# Reading mutations in a minibinder

The target is an HTH araC/xylS-type domain-containing protein.

Target sequence: MGIYEKRGYLNSDFRIFHLTDQLAKEYEFHYHEFHKITIFIRGNVQYYIEGKTYTLEPYDIVLVEKNDLHRIQVDGSMPYERIIVYISPGFMADYKNEEYDLNFCFQKAKEEHSHVLRIPSLEKSSLFKITNRLERSFDDTEYAGSLYRQLLFLEFMIQLNRAALKKRIEFLDTERYNSKVISILNYINAHLTEALDIDSLADTFFISKYYMMRLFKAETGYTIGSYITYRRLLLARNLIEEGAPITEACFAAGFRDYSTFSRSYKAEFKEPPRNLQSKSKPPQQAGSTPESRKPPGYRFLQ

Starting binder: SDEQEKEDEQRVNYLATIFELLSASKRRRIAEFLLENMESEKAKRLARRIGEAENSQLKSILREFTSKDLKDTWQLVA

Here is the predicted structure of the unmutated complex.
Amino acid sequence: MGIYEKRGYLNSDFRIFHLTDQLAKEYEFHYHEFHKITIFIRGNVQYYIEGKTYTLEPYDIVLVEKNDLHRIQVDGSMPYERIIVYISPGFMADYKNEEYDLNFCFQKAKEEHSHVLRIPSLEKSSLFKITNRLERSFDDTEYAGSLYRQLLFLEFMIQLNRAALKKRIEFLDTERYNSKVISILNYINAHLTEALDIDSLADTFFISKYYMMRLFKAETGYTIGSYITYRRLLLARNLIEEGAPITEACFAAGFRDYSTFSRSYKAEFKEPPRNLQSKSKPPQQAGSTPESRKPPGYRFLQ
Amino acid sequence: SDEQEKEDEQRVNYLATIFELLSASKRRRIAEFLLENMESEKAKRLARRIGEAENSQLKSILREFTSKDLKDTWQLVA
């Protein structure tokens, strides 16, 4: 029904899993409305994120922000071992003010045009030790265990953001053979609200329309037209969340008529646009967070 | 279709391998996460059963999921 498959919900502040398996698999492109941080430990793995491709090395950190289109390809010649951290955006909103924003690593990744962070000797670092303690803390039944688990998560995020600020860290470049797709994605996003024509795109990039469409689908999972619609829906949703009237958000995002927007929005997000305005409150999370209030200074971090 | 059945069986085998390698407490934690993500009461009951299952029972439980629930579960653990 929708353009891209939404995979899952997160009804808690955060979760962490340490997983190992050995199967050769190509996963389908998908997205989720929560963040995912993966610490890659071992395996033969390629990660595809928003048109970029990364061949992972041990202890690479993959940063998947909410709504990022992604998939992995695993070669089953060796075990795939990883630590996955799922993070609620609503929970993270409580941890920003004029001094800090615990989402900073995702903002830095956008500035660097990269989704993979490489920290020298991560496996020997306090960050990795904290990660392992956090994972084990979910089995902890001692006094104030749930509070201690939150403390460990906050320390993990603080140390990750501190590492992202250091000059010795590396945000990886994408592999070069996908440079045409990245250029097309960048062009689409820069001209999203304008008229976009497939023939004109092909001419701009000096490739055949057929080759462009095949390459684009291989790297993003869908057609160029579907990608444009998806990005316009995300833009409109952001505008509505910021308080724009629904009709104004529709046309500001580049849709030419409201009925097309409304149908596409419902097909993609499984609810009409007006439901988003009724969700201006943080998502309901039973027993996970004692407080859901947003910290001061929220907008200075956009 | 035969292609969909092959993909579903591959997902069942993959998920069973992941769950078999987990300690009992870690399997329960993943099962609780899956339960939060299931929409139907049948899928929720199946997710609870995964958290309590012996290794020999995992494939039969996973085969009771719909193709959609298998795909959702599979992507969440990748």

All structures and outcomes here are computed, so each verdict comes from a prediction rather than an assay.

## 1. Y14F+F33Y+L76F

Does Y14F+F33Y+L76F leave binding intact? No, it is predicted to impair it. In the starting binder, our working design, Tyr14 hydrogen-bonds to target Asp21 and Tyr27, Phe33 lies against target Leu10, Arg15, Phe17 and Tyr86, and Leu76 bonds through its backbone to target Tyr86. Removing one hydroxyl, adding another or enlarging the leucine could each hurt, but the mutant cannot be placed reliably.

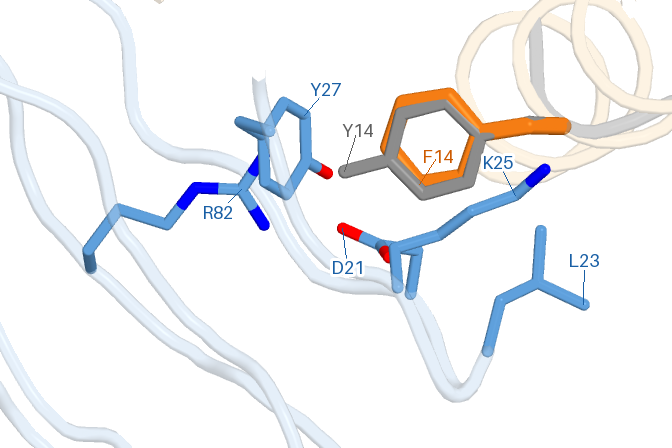
Y14F laid onto the working design's pose, with the old side chain gray, the new one orange, and target residues including Asp21 and Tyr27 blue. These views use one predicted model apiece and draw its polar contacts as dashes; the text goes by what most predictions agree on, which may be fewer bonds.

## 2. E36R+E39N+K71D

Is E36R+E39N+K71D likely to strengthen binding? No, the prediction is weaker binding. Binder Glu36 forms a salt bridge with target Arg15, Glu39 grazes target Tyr9, and Lys71 sits near the like-charged target Arg7. Turning that salt bridge into a repulsion is a plausible cost, though there is no dependable model of the mutant to check.

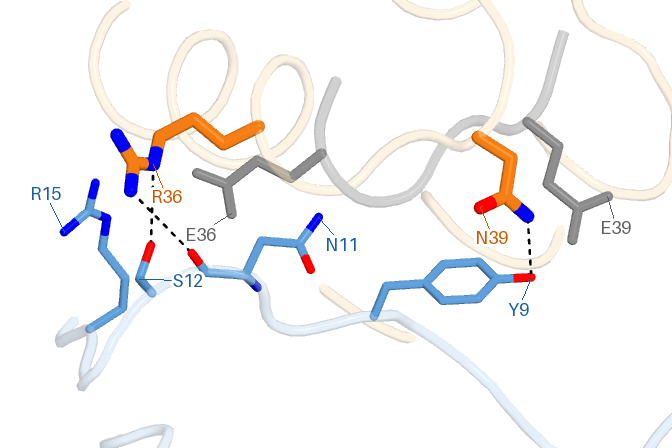
E36R and E39N near target Tyr9, Asn11 and Arg15.

## 3. Y14H+S25K+R29M

Might Y14H+S25K+R29M be expected to bind more poorly? No, predicted binding is similar. Binder His14 loses the hydrogen bonds to target Asp21 and Tyr27, and Met29 loses arginine's salt bridge to target Glu135. Binder Lys25, however, replaces a hydrogen bond to target Asp139 with a salt bridge, so gains may offset losses.

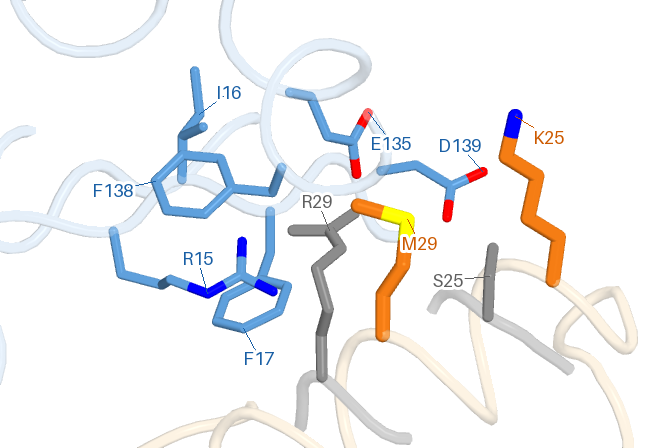
R29M and S25K near target Arg15, Glu135 and Asp139.

## 4. F33L+E36Y+D72E

Does F33L+E36Y+D72E bind less or more avidly than the working design? Less avidly, by prediction, and its placement is uncertain. The binder gives up the Phe33 ring and the Glu36 charge that pairs with target Arg15. Either seems costlier than lengthening binder Asp72, which only brushes target Lys6 and Arg7.

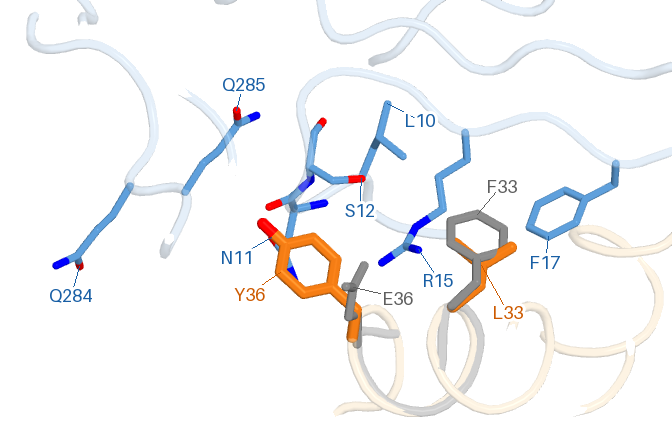
E36Y and F33L laid onto the working design's pose, near target Leu10, Arg15 and Phe17.

## 5. Q57E+D72Q+Q75I

Does binding survive Q57E+D72Q+Q75I? Yes, it is predicted to be essentially untouched. Binder position 57 makes no lasting contact either way, and Gln72 settles against target Arg7. Binder Ile75 loses glutamine's hydrogen bond to target His30 but still touches it and Arg7, which may suffice.

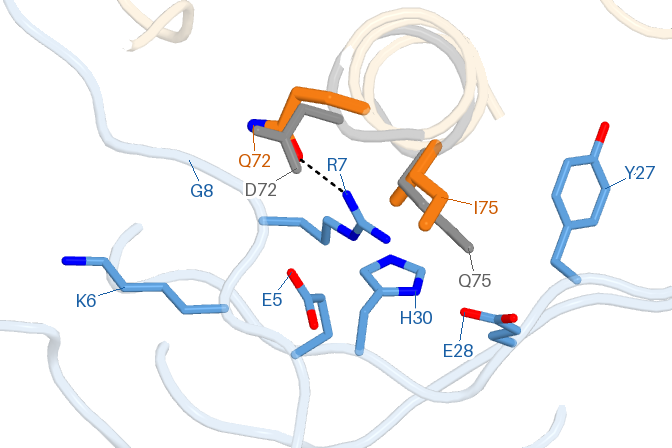
Q75I and D72Q near target Arg7 and His30.

## 6. R29K+I30V+E32F

Is R29K+I30V+E32F likely to tighten binding? No, it is expected to weaken it. Binder Arg29 reaches target Glu135, Phe138 and the Ile16 backbone, Ile30 touches target Phe17, and Glu32 has no steady partner. Shorter side chains at 29 and 30 might miss those contacts, but the mutant's pose is too uncertain to tell.

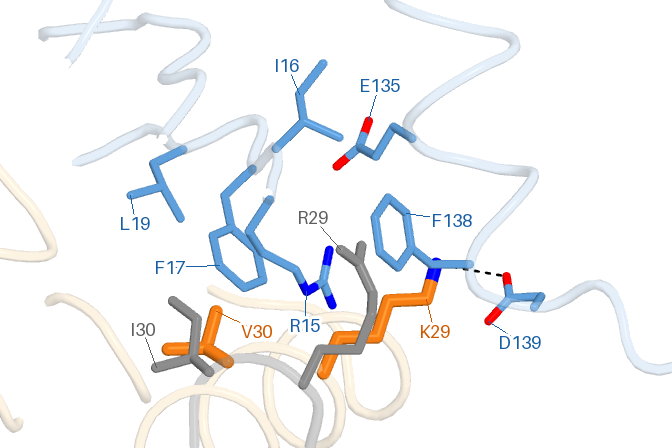
R29K and I30V near target Ile16, Phe17, Glu135 and Phe138.

## 7. K71Q

Might K71Q bind more poorly? No, modelled binding is about the same. Binder Gln71 stays against target Arg7 and replaces a like-charge pairing with a hydrogen bond. That looks favorable, so the contacts do not explain the lack of gain.

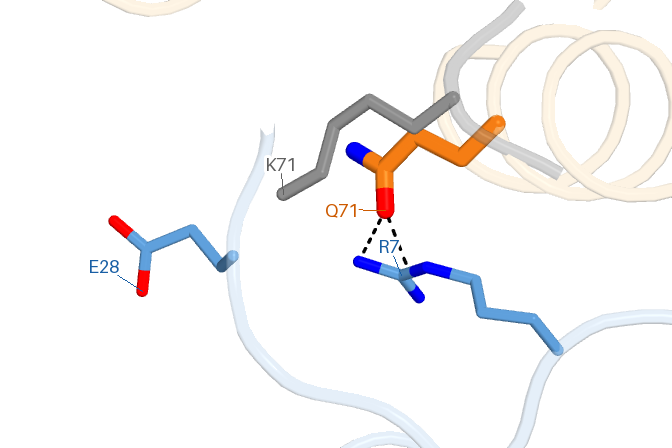
K71Q near target Arg7 and Glu28.

## 8. R11Q+F33V+L76F

Would you expect R11Q+F33V+L76F to bind less or more avidly? About equally, says the prediction, though without a trustworthy pose. The binder loses the Arg11 charge that pairs with target Glu28, along with the Phe33 ring, and gains bulk at 76. Why this is tolerated remains unexplained.

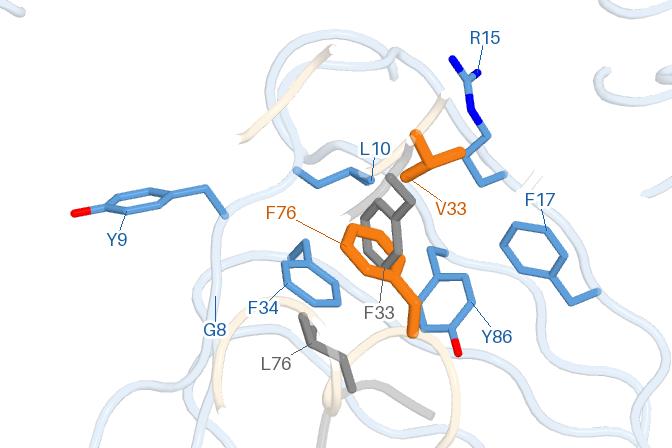
L76F and F33V near target Leu10, Phe17, Phe34 and Tyr86.

## 9. S25Y

Does S25Y leave binding intact? No, predicted binding suffers. The binder's small Ser25 hydrogen-bonds to target Asp139, while the mutant has no reliable placement. Flexible lysine is tolerated here in mutant 3, alongside other mutations, so the trouble may be tyrosine's rigid ring more than its length.

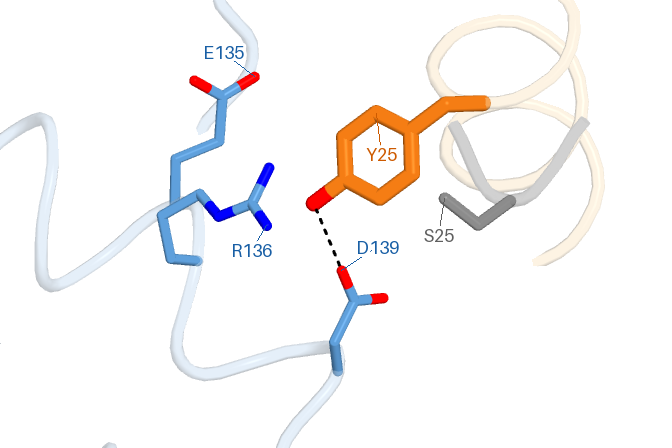
S25Y near target Glu135, Arg136 and Asp139.

## 10. F33L

Is F33L likely to strengthen binding? No, it is computed to weaken it, and no clear pose emerges. Leucine may fit target Leu10, Arg15, Phe17 and Tyr86 less well than a flat ring does. Yet mutant 8 carries valine here, with two other mutations, at no evident cost, so we cannot call the ring indispensable.

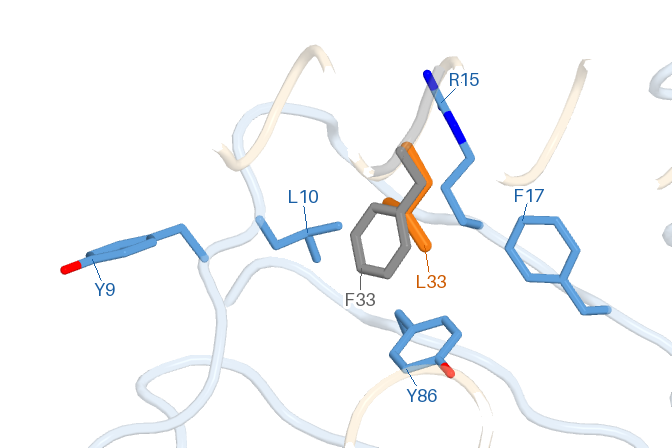
F33L near target Leu10, Arg15, Phe17 and Tyr86.

## 11. Q75I

Might Q75I alone be expected to bind more poorly? No, similar binding is expected. Binder Ile75 gives up the hydrogen bond to target His30, keeps touching target Arg7 and His30, and also reaches target Tyr27. Nonpolar contact apparently substitutes for the polar bond.

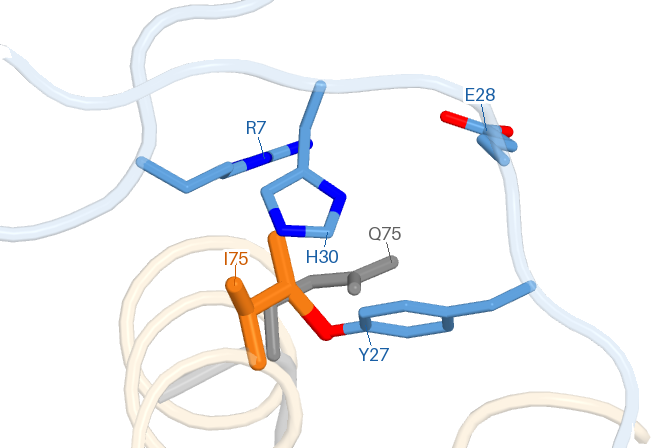
Q75I near target Arg7, Tyr27 and His30.

## 12. A78K

Does A78K bind less or more avidly? Less avidly, according to the prediction. The binder's terminal Ala78 rests on target Tyr27 and bonds through its backbone to target Tyr80. A long, positive side chain may be awkward near target Arg82, although no dependable pose confirms this.

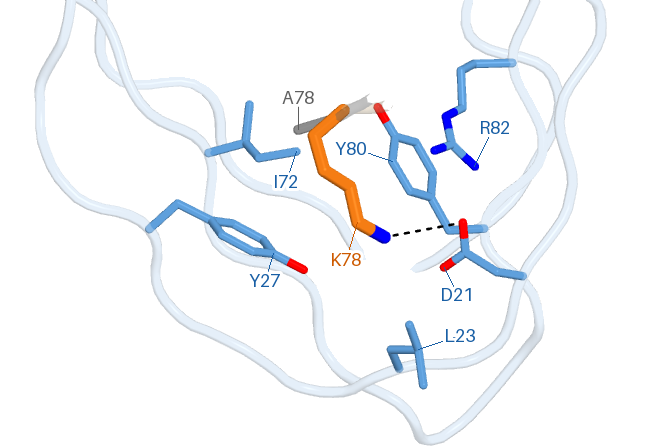
A78K near target Tyr27, Tyr80 and Arg82.

## 13. R11N+Y14A+W74Y

Does R11N+Y14A+W74Y leave binding intact? Yes, and predicted binding improves greatly, so this mutant replaces the starting binder as the working design. Binder Asn11 trades the salt bridge with target Glu28 for a hydrogen bond to target Tyr27. Binder Ala14 loses tyrosine's hydrogen bonds but still touches target Asp21 and Leu23. Where binder Trp74 lies on target Lys25 and Tyr27, Tyr74 contacts target Leu23 and Tyr27 and hydrogen-bonds to Asp21. Binder Glu7 also leaves the like-charged target Glu28 and pairs with target Lys25.

Perhaps shrinking position 14 lets a tyrosine from another helix take over the bond to target Asp21. The mutations arrive together, however, so none earns the credit alone.

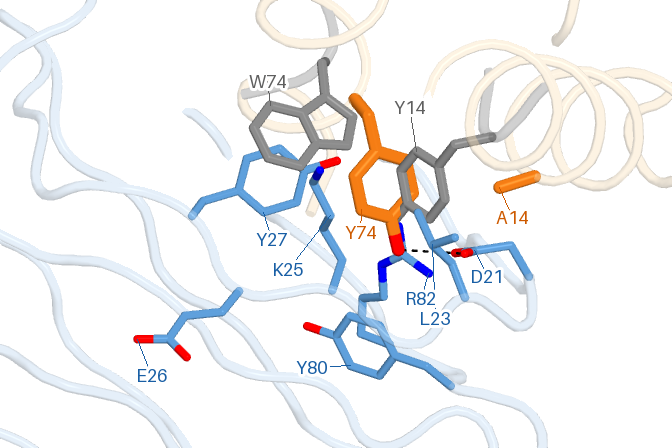
Y14A and W74Y near target Asp21, Leu23, Lys25 and Tyr27.

## 14. D72E+V77A+A78Q

Is D72E+V77A+A78Q likely to strengthen binding? No, weaker binding is predicted. Binder Glu72 gains a salt bridge with target Arg7 but approaches the like-charged target Glu5, and Gln78 adds contact with target Ile72. Binder Ala77 keeps its backbone bond to target Arg82 but loses valine's contact with target Leu19. Repulsion and lost packing may outweigh the gains.

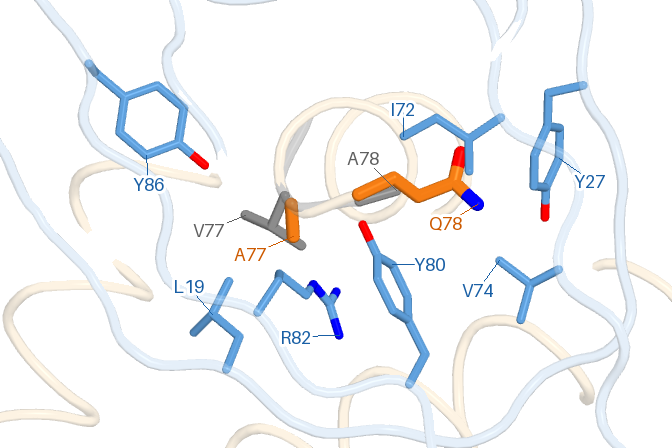
A78Q and V77A near target Leu19, Ile72, Tyr80 and Arg82.

## 15. Q10E+Q75R+V77A

Might Q10E+Q75R+V77A bind more poorly? Yes, far poorer binding is expected. Binder Glu10 and Arg75 gain salt bridges with target Lys25 and Glu28, respectively. But position 75 loses its hydrogen bonds to target His30 and the Glu28 backbone, binder residues 11 and 75 let go of target Tyr27, and Ala77 again misses target Leu19. New charge pairs seemingly cannot replace that close fit.

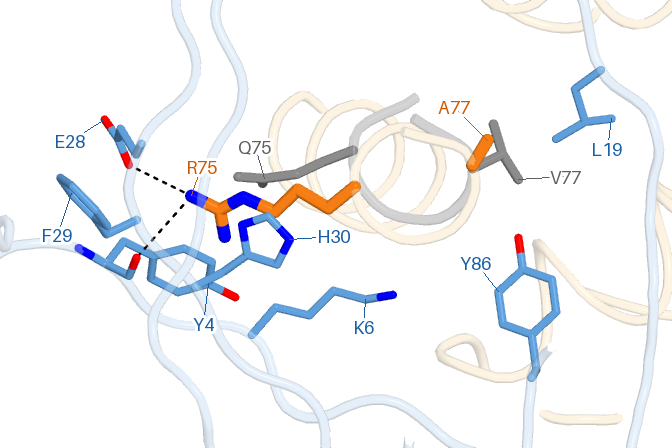
Q75R and V77A near target Leu19, Glu28 and His30.

## 16. I30L

Does I30L bind less or more avidly than the working design? More avidly, by prediction, and the mutation is kept. Binder Ile30 touches target Phe17 and Leu19, whereas Leu30 touches only Phe17. Moving the side chain's branch away from the backbone may suit the helix or ease the fit, but the contacts alone do not explain the gain.

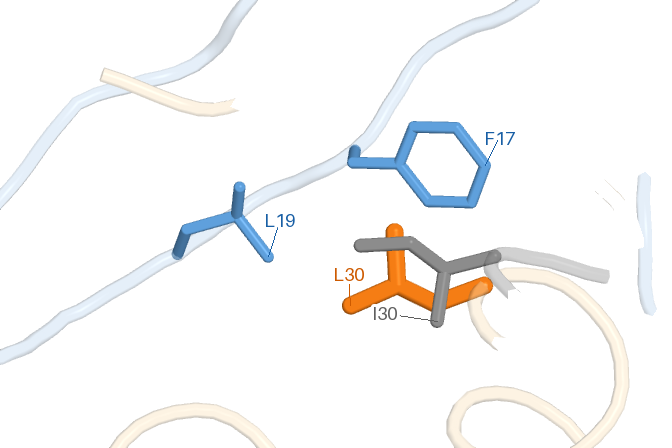
I30L near target Phe17 and Leu19.

## What does this target want?

The best design carries R11N+Y14A+I30L+W74Y and is predicted to bind far better than the start.

Final sequence: SDEQEKEDEQNVNALATIFELLSASKRRRLAEFLLENMESEKAKRLARRIGEAENSQLKSILREFTSKDLKDTYQLVA

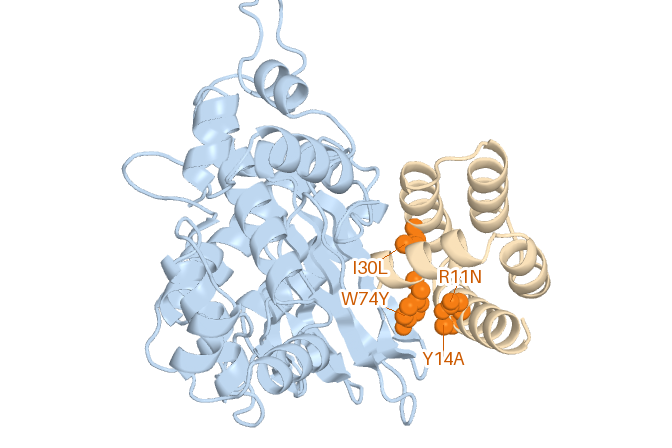
The final complex, with the target pale blue, the binder pale orange and the mutated side chains as orange spheres.

The predictions favor hydrophobic binder side chains against target Phe17 and Leu19: leucine at 30, phenylalanine at 33 and probably valine at 77. Facing target Asp21, Leu23 and Tyr27, they favor a polar Asn11, a small Ala14 and a hydrogen-bonding Tyr74, taken as a set.

Around these patches, binder Glu7, Glu36 and Asp72 pair with target Lys25, Arg15 and Arg7, while binder Ser25, Lys26 and Arg29 meet the acidic target Glu135 and Asp139. The backbone of binder residues 76 to 78 bonds to target Tyr86, Arg82 and Tyr80. Binder position 75 accepts glutamine or, at least in the starting design, isoleucine.

The predictions disfavor tyrosine at 25, leucine at 33 and lysine at 78, each tested alone. Removing the acid at 36, shrinking Val77 and placing arginine at 75 also look unfavorable, though that evidence comes only from combined mutations.